User: The target is a metal/formaldehyde-sensitive transcriptional repressor: MTHSEKEKQKLVNRMRRIRGQIDAIQRVLEEDGSCLAILQQATACRGALDGFIAEVVEDHIREHVIDPERRGSPQSEAAEELIEIMHSYLT

The starting antibody Fv is: VH: EVQLVQSGAEVKKPGESLNISCKASGYDFTDVFIAWVRQLPGKGLEWMGIIYAEFGVARYSPSFQGQVTISADKSISTAYLQWRSLKASDSAVYYCARIDLKNPEEMLWGRGTLVTVSS VL: QSVLTQPPSVSGAPGQRVTISCAGSSSNIGASRYVYWYQQLPGTAPKLLIYGNNERPSGVPDRFSGSKSGTSASLAITGLQAEDEADYYCQSLDRGPPPVIVFGTGTKVTVL

A model of the two together, with the target as the first chain:
Amino acid sequence: MTHSEKEKQKLVNRMRRIRGQIDAIQRVLEEDGSCLAILQQATACRGALDGFIAEVVEDHIREHVIDPERRGSPQSEAAEELIEIMHSYLT
Amino acid sequence: EVQLVQSGAEVKKPGESLNISCKASGYDFTDVFIAWVRQLPGKGLEWMGIIYAEFGVARYSPSFQGQVTISADKSISTAYLQWRSLKASDSAVYYCARIDLKNPEEMLWGRGTLVTVSS
Amino acid sequence: QSVLTQPPSVSGAPGQRVTISCAGSSSNIGASRYVYWYQQLPGTAPKLLIYGNNERPSGVPDRFSGSKSGTSASLAITGLQAEDEADYYCQSLDRGPPPVIVFGTGTKVTVL
């Protein structure tokens, strides 16, 4: 499996997990679960989706923007710090 | 030459909405972050958030999360900072800054937008 | 929120050397984060003065220099000139959580 195929598979696996979380919320609704239970699970699902978005942005920047020949330079380290902010949606 | 052009000064009342803009002249929004920075009168600089402009993905300082919305329109190379309901404590100068991920040492700043919120 | 602490003001005569300290913590400067410096002339937008701890963008004179040690950083201005009278801010990434950009409290440089 190529590097690009491995990255794609990681993203697909994250989406499968998020889909499972959505299905779990649906089951809580169907079983007349509490508002609190629904909101706790929905909040977790939203966090997982935000993590997926951050990973897609990070992969794009690393693949198409950062020059491999300039790794370790002050310029590429500035970009890495900004990527860290993008990836950091940890609530 | 390349510039960030910010929208003009605003005089508003508490509770009003506001949208201020930051337009890049001579650049598209490929491979750039746009940061928003607040400076209260007589005070220092405060980071509000950034947006990866090409994809419109924003992140906020915890102090500003839920207080403002940062967005971008790639087609016109413009970033926005928006309030739904202004407070008097929002009176400040707001700067945008463009960070080119390939050349971050060539950071550009807008000239700032003065926002005055008073009864 | 953590901030980077700077002296409120420093002063010097033309031609002298002044230094501006920037005290951080283990979550920002002490976590191997790069330090940036900005100059804000009266009535103007900030300008990037130093990036990557001690690198100067094109057009910044070599009398401006940065250094970093432990949890702190310093900006030195040698050969002080009237045009250097401005506010100066350090900046670093704080790893959080969540990671945030933090600025220093600002230092006014006065040329006597």
């Amino acid at each position: 499996m190529t590097h690009s195929e491995k990255e794609k598979q990681k993203l697909v696996n994250r989406m499968r997990r998020i889909r499972g979380q959505i299905d779990a919320i649906q089951r809580v609704l169907e079983e007349d679960g509490s508002c609190l239970a629904i909101l706790q699970q929905a909040t977790a699902c939203r966090g997982a989706l935000d993590g997926f978005i951050a990973e897609v942005v990070e992969d794009h920047i690393r693949e198409h923007v950062i020059d491999p020949e300039r790794r370790g330079s002050p310029q590429s380290e500035a970009a890495e710090e900004l990527i860290e902010i993008m990836h950091s949606y940890l609530t | 030459e390349v510039q960030l052009v910010q929208s003009g000064a605003e005089v508003k009342k508490p509770g009003e909405s506001l949208n201020i803009s930051c337009k890049a002249s001579g650049y598209d929004f490929t491979d750039v972050f746009i940061a928003w920075v607040r400076q209260l009168p007589g005070k220092g600089l405060e980071w509000m958030g950034i947006i990866y402009a090409e994809f419109g993905v924003a992140r906020y300082s915890p102090s500003f999360q839920g207080q403002v919305t940062i967005s971008a329109d790639k087609s016109i190379s413009t970033a926005y900072l928006q309030w739904r309901s202004l407070k008097a404590s929002d009176s400040a100068v707001y700067y945008c800054a463009r960070i080119d991920l390939k050349n971050p040492e060539e950071m550009l700043w807008g000239r700032g937008t003065l926002v005055t919120v008073s009864s | 929120q953590s901030v980077l602490t700077q002296p409120p003001s420093v002063s010097g005569a033309p031609g002298q050397r002044v230094t501006i300290s920037c005290a951080g913590s283990s979550s920002n400067i002490g976590a191997s984060r790069y330090v940036y410096w900005y100059q804000q002339l009266p009535g103007t937008a900030p300008k990037l003065l130093i990036y990557g701890n001690n690198e100067r963008p094109s057009g910044v004179p070599d009398r401006f220099s940065g250094s970093k040690s432990g949890t702190s950083a310093s900006l030195a201005i040698t050969g002080l000139q009237a045009e250097d009278e401005a506010d100066y801010y350090c900046q670093s990434l704080d790893r959080g959580p969540p990671p945030v950009i933090v600025f220093g409290t600002g230092t006014k440089v006065t040329v006597l």

Where do they meet?

Reply: The heavy chain covers a helical, hydrophobic target patch including V57, I61, L82, I85 and M86. The light chain meets the target's acidic E77, E81 and E84. All structures and binding effects here are predictions, with no antibody made or tested.

Numbering is sequential along each chain, and residues without a chain label are the target's. The template is the best design so far.

User: What happens with heavy-chain Y52F and light-chain R33K? The tyrosine touches V57, H60 and I61, and the arginine pairs with E84.

Reply: The mutant scores about level with the template, which stays. Phenylalanine keeps those contacts, suggesting the ring suffices here. Lysine pairs with E77, while light-chain R95 takes over E84, perhaps compensating.

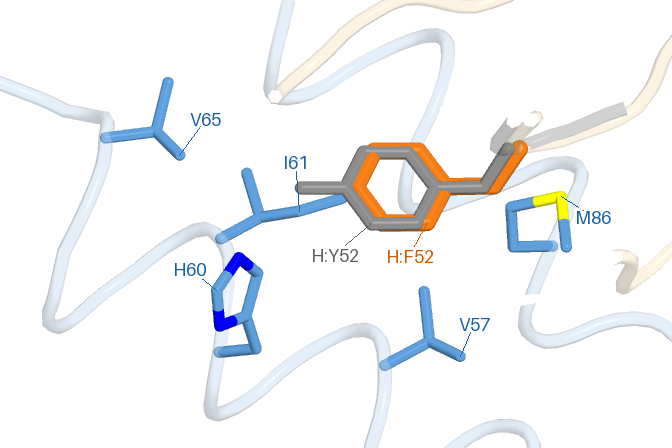
Heavy-chain Y52F near V57, H60 and I61, with the old side chain gray, the new orange and target residues blue. The close-ups each come from a single predicted structure, whose polar contacts are dashed; the text counts only contacts that most of the models share.

User: What if light-chain R33K comes with light-chain P98R, whose proline grazes S88?

Reply: Again there is no appreciable predicted change, and neither is kept. The new arginine hydrogen-bonds to the Y89 backbone, lysine touches E77, and light-chain R95 pairs with E84. Light-chain Y34 loses its backbone bond to E81, so the changes may cancel.

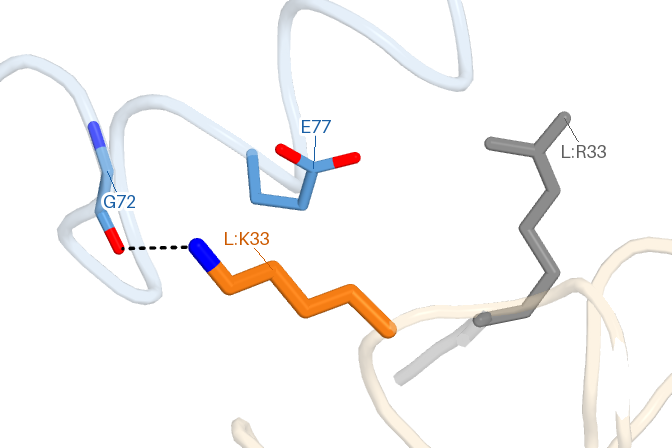
Light-chain R33K near G72 and E77, with the old binder overlaid on the new pose.

User: How about heavy-chain A58P and light-chain Y34N? The alanine has no stable contact; the tyrosine touches P74 and E77, and its backbone bonds to E81.

Reply: This is a predicted gain, and both mutations enter the template. Asparagine keeps the backbone bond and adds hydrogen bonds to E77 and E81, while light-chain Y36 also bonds to E81. A small polar group plausibly suits these acids, though the proline, still off the target, could help by stiffening its loop.

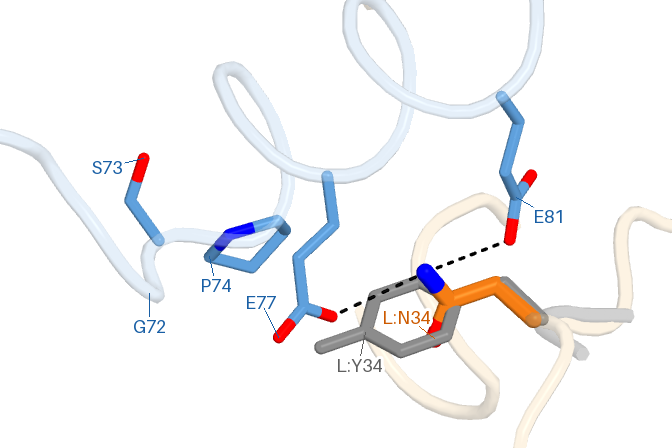
Light-chain Y34N beside P74, E77 and E81.

User: Light-chain Y36 also touches A78, while light-chain Y51 rests on P74 and hydrogen-bonds to Q75. What do light-chain Y36F and Y51V do?

Reply: They score below the template and are dropped. Phenylalanine retains A78, but valine hardly reaches P74. Both hydrogen bonds disappear with the hydroxyls, which probably contributes.

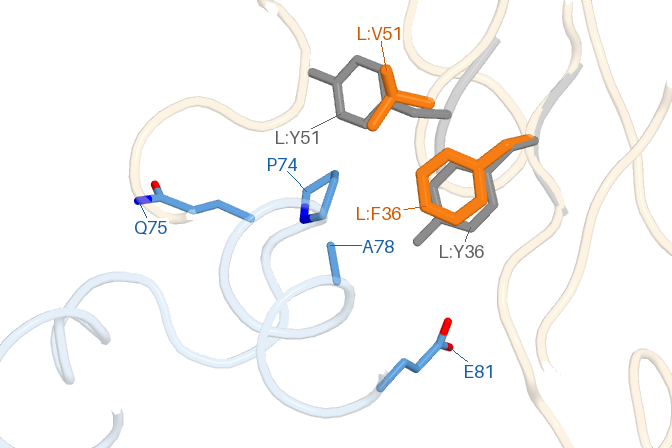
Light-chain Y36F and Y51V with P74, Q75, A78 and E81.

User: And heavy-chain I50A with light-chain N34S and I101L? Both isoleucines touch I85, and the asparagine bonds to E77 and E81.

Reply: This mutant scores above the template and replaces it. Leucine touches both L82 and I85. Alanine largely withdraws from I85, while heavy-chain F33 gains I83 and I85, and heavy-chain P58 reaches L90. Serine touches A78 and keeps only the backbone bond to E81.

Better hydrophobic fit may outweigh the lost polar contacts, which include light-chain R33 to E84 and light-chain Y36 to E81. No single mutation can be credited.

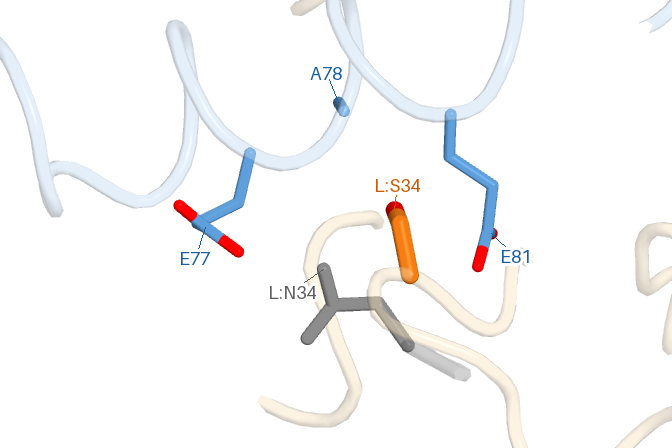
Light-chain N34S near E77, A78 and E81.

User: What about heavy-chain Y52N and P104R with light-chain P99V? The tyrosine now also hydrogen-bonds to H60. The heavy-chain proline touches Q75 and A78, the light-chain one E84, H87 and S88.

Reply: The predicted loss is large, so the template stays. No reliable pose emerges, leaving no contacts to explain it. Removing an aromatic ring and two rigid prolines may disturb several loops.

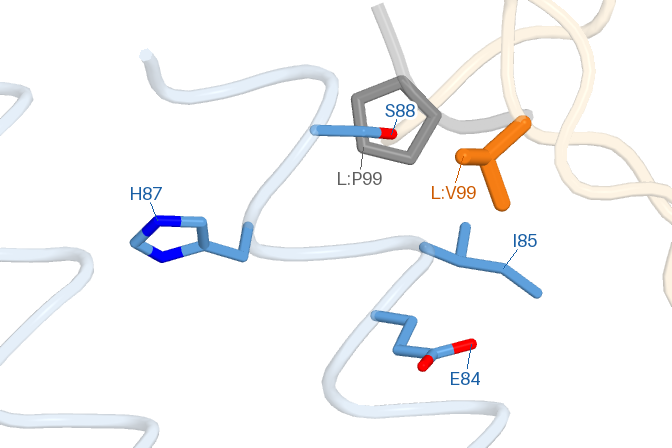
Light-chain P99V with E84, H87 and S88.

User: How do light-chain Y51P and P98D fare? The tyrosine meets P74 and Q75, and the proline now lies against Y89.

Reply: They score far below the template and are discarded. The antibody's placement is too uncertain to interpret. Proline might distort the framework, and aspartate might be unwelcome near an acidic target surface.

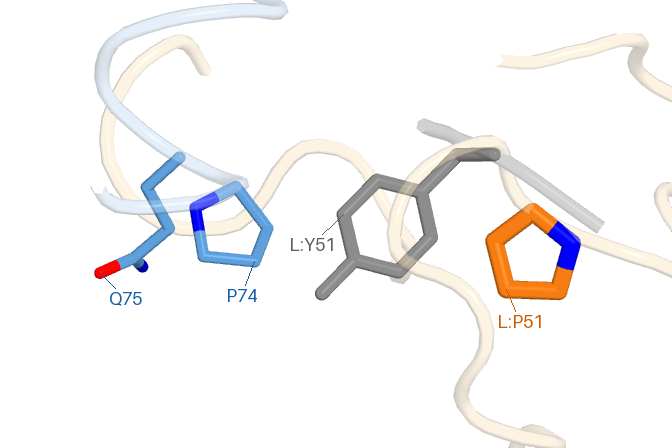
Light-chain Y51P beside P74 and Q75.

User: Consider heavy-chain F33L and E105D with light-chain Y36F. The phenylalanine spans I61, L82, I83, I85 and M86; the glutamate skims Q75, and the tyrosine skims A78.

Reply: A predicted loss leaves the template in place. Leucine keeps only L82, aspartate still skims Q75, and the new phenylalanine touches A78 and L82. Leucine probably cannot cover the patch as the broad ring does, though its effect is not isolated.

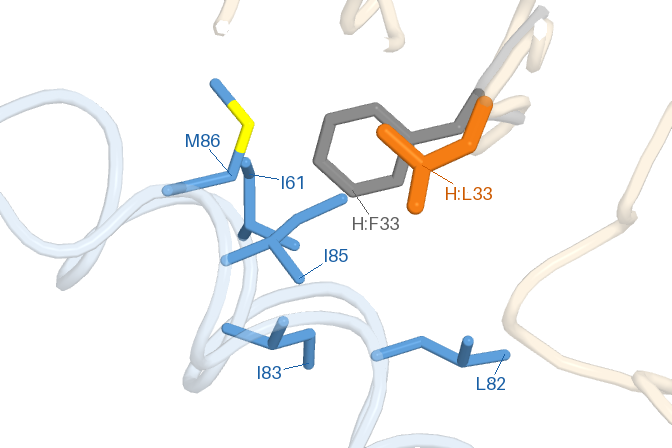
Heavy-chain F33L among I61, L82, I83, I85 and M86.

User: What of heavy-chain L101V and N103G with light-chain V100G? The leucine contacts I61, A79 and L82; the asparagine just brushes R70, and the valine S88.

Reply: The mutant scores below the template and is set aside. The new valine touches V65 and A79 but misses I61 and L82, and the glycines make little or no contact. Heavy-chain F33 also loses I83 and I85. Shorter reach and looser loops could both matter.

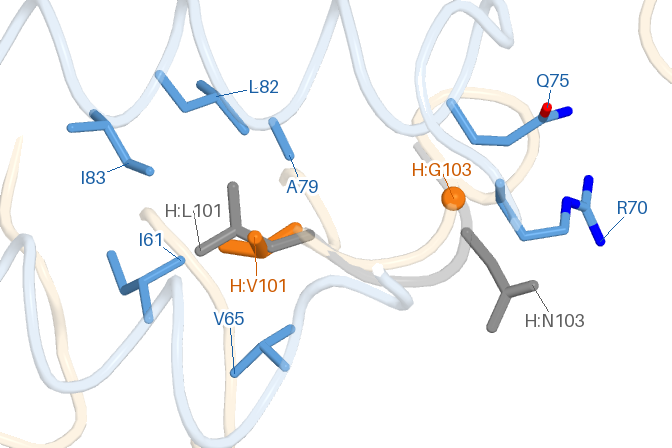
Heavy-chain L101V and N103G near I61, V65, Q75, A79 and L82.

User: Suppose that leucine changes through heavy-chain L101K, alongside light-chain S32K and E55V. The serine hydrogen-bonds to E81, and the glutamate touches P74.

Reply: That brings a large predicted loss, and nothing carries forward. Without a dependable pose the cause is uncertain, but burying lysine's charge among hydrophobic residues would be costly.

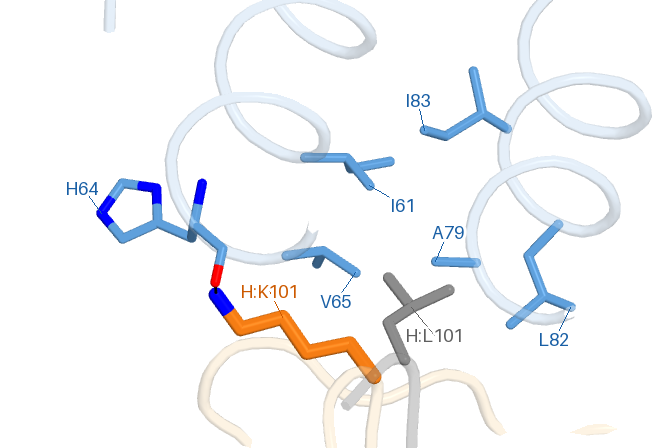
Heavy-chain L101K with I61, A79 and L82.

User: And heavy-chain P58L and L101P with light-chain Y36L? The proline touches L90, the leucine its hydrophobic patch, and the tyrosine only grazes A78.

Reply: This scores far below the template, which stands. The new proline touches I61 and V65 but loses A79 and L82. Heavy-chain L58 merely brushes M86, and light-chain L36 has no lasting contact. Thinner packing and altered loop shapes are likely causes.

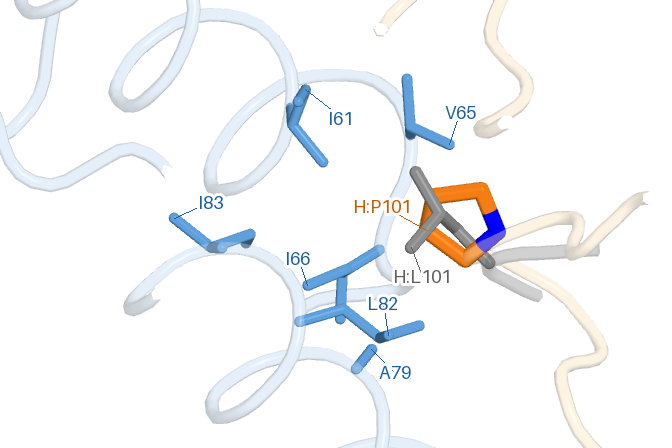
Heavy-chain L101P near I61, V65, A79 and L82.

User: What if heavy-chain F33L, at the hydrophobic patch, joins light-chain R95S and P99R? The arginine pairs with E81 and E84; the proline meets E84, H87 and S88.

Reply: The result is a large predicted loss, and none is kept. Leucine holds only M86, and serine loses both salt bridges. The new arginine pairs with E84 and hydrogen-bonds to Y89, apparently too little to compensate.

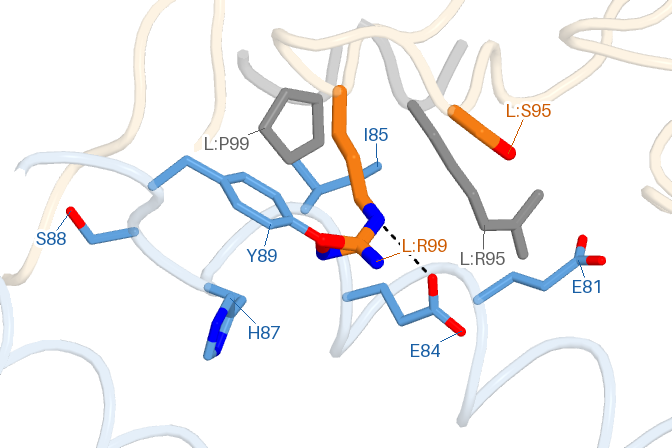
Light-chain P99R and R95S with E81, E84, S88 and Y89.

User: How about heavy-chain I99D with light-chain L93Y and R95G? The isoleucine touches L82, while the leucine and arginine both meet E81 and E84.

Reply: Together they score far below the template and are dropped. Tyrosine touches E81, L82 and I85, but glycine forfeits the salt bridges and aspartate puts a charge against L82. Either of those changes could hurt.

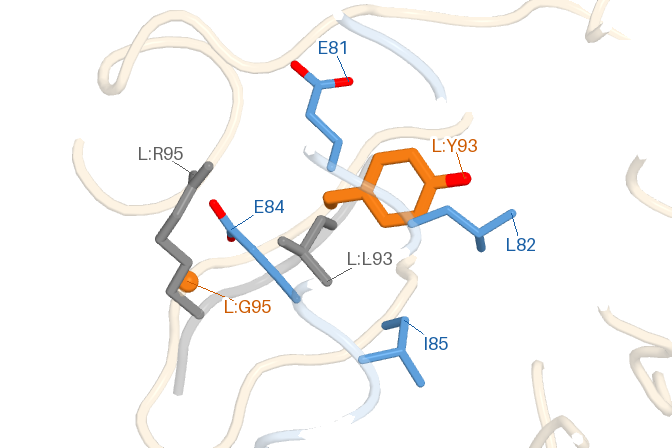
Light-chain L93Y and R95G beside E81, L82, E84 and I85.

User: What follows from heavy-chain F55P and light-chain S32I? The phenylalanine leans on H60, and the serine hydrogen-bonds to E81.

Reply: A large predicted loss follows, so the template holds. Proline touches V57 instead, heavy-chain Y52 loses H60, and heavy-chain F33 loses I61. Isoleucine meets E81 without a hydrogen bond, although light-chain S34 gains one. Disrupted aromatic packing may be part of the cost.

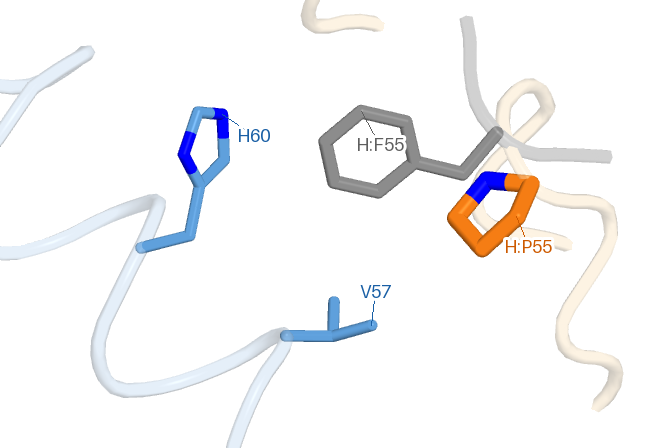
Heavy-chain F55P near V57 and H60.

User: And heavy-chain R59T with light-chain A31L and S34G? The arginine bonds to the M86 and S88 backbones and touches L90. The alanine grazes E81, and the serine meets A78 and E81.

Reply: The mutant scores far below the template and is not adopted. Threonine touches I85, M86 and Y89 without those backbone bonds, leucine makes no stable contact, and glycine scarcely reaches E81. Heavy-chain F33 also loses much of its packing, suggesting the interface loosens more widely.

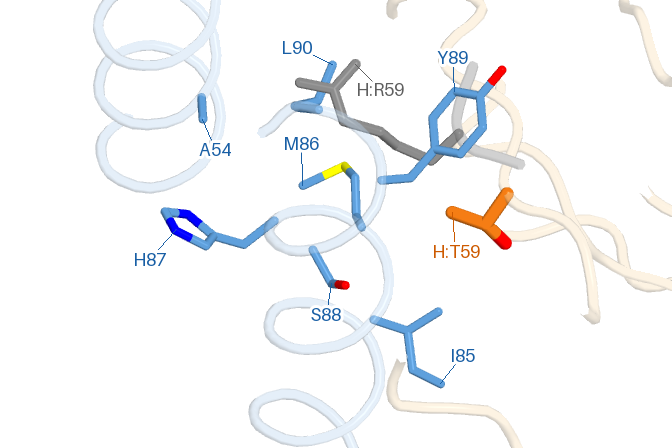
Heavy-chain R59T among I85, M86, S88, Y89 and L90.

User: Which design is best overall?

Reply: The one carrying heavy-chain I50A and A58P with light-chain Y34S and I101L. It scores far above the start, with moderate confidence in its predicted interface.

Its sequence is: VH: EVQLVQSGAEVKKPGESLNISCKASGYDFTDVFIAWVRQLPGKGLEWMGAIYAEFGVPRYSPSFQGQVTISADKSISTAYLQWRSLKASDSAVYYCARIDLKNPEEMLWGRGTLVTVSS VL: QSVLTQPPSVSGAPGQRVTISCAGSSSNIGASRSVYWYQQLPGTAPKLLIYGNNERPSGVPDRFSGSKSGTSASLAITGLQAEDEADYYCQSLDRGPPPVLVFGTGTKVTVL

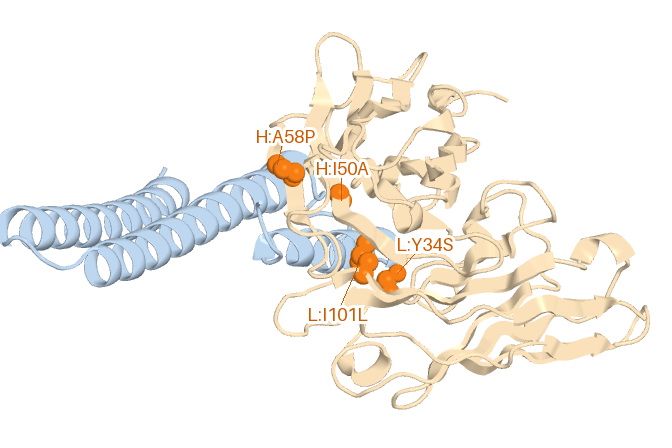
The final complex, with the target pale blue, the binder pale orange and side chains differing from the start as orange spheres.

User: What does this target want from a binder?

Reply: The predictions favor hydrophobic cover over I61, L82, I85 and M86: a broad ring at heavy-chain F33, with aliphatic side chains at heavy-chain I99, heavy-chain L101 and light-chain L101. Near H60, they favor the rings of heavy-chain Y52 and F55.

Around that core, they favor polar partners. Light-chain R95 pairs with E81 and E84, small light-chain S32 and S34 meet E81, light-chain Y51 bonds to Q75, and the long heavy-chain R59 reaches the target backbone.

They disfavor charges in the hydrophobic patch, shrinking heavy-chain F33 or L101, and replacing contacting rings with proline. Because the mutations come in groups, each of these preferences remains an inference.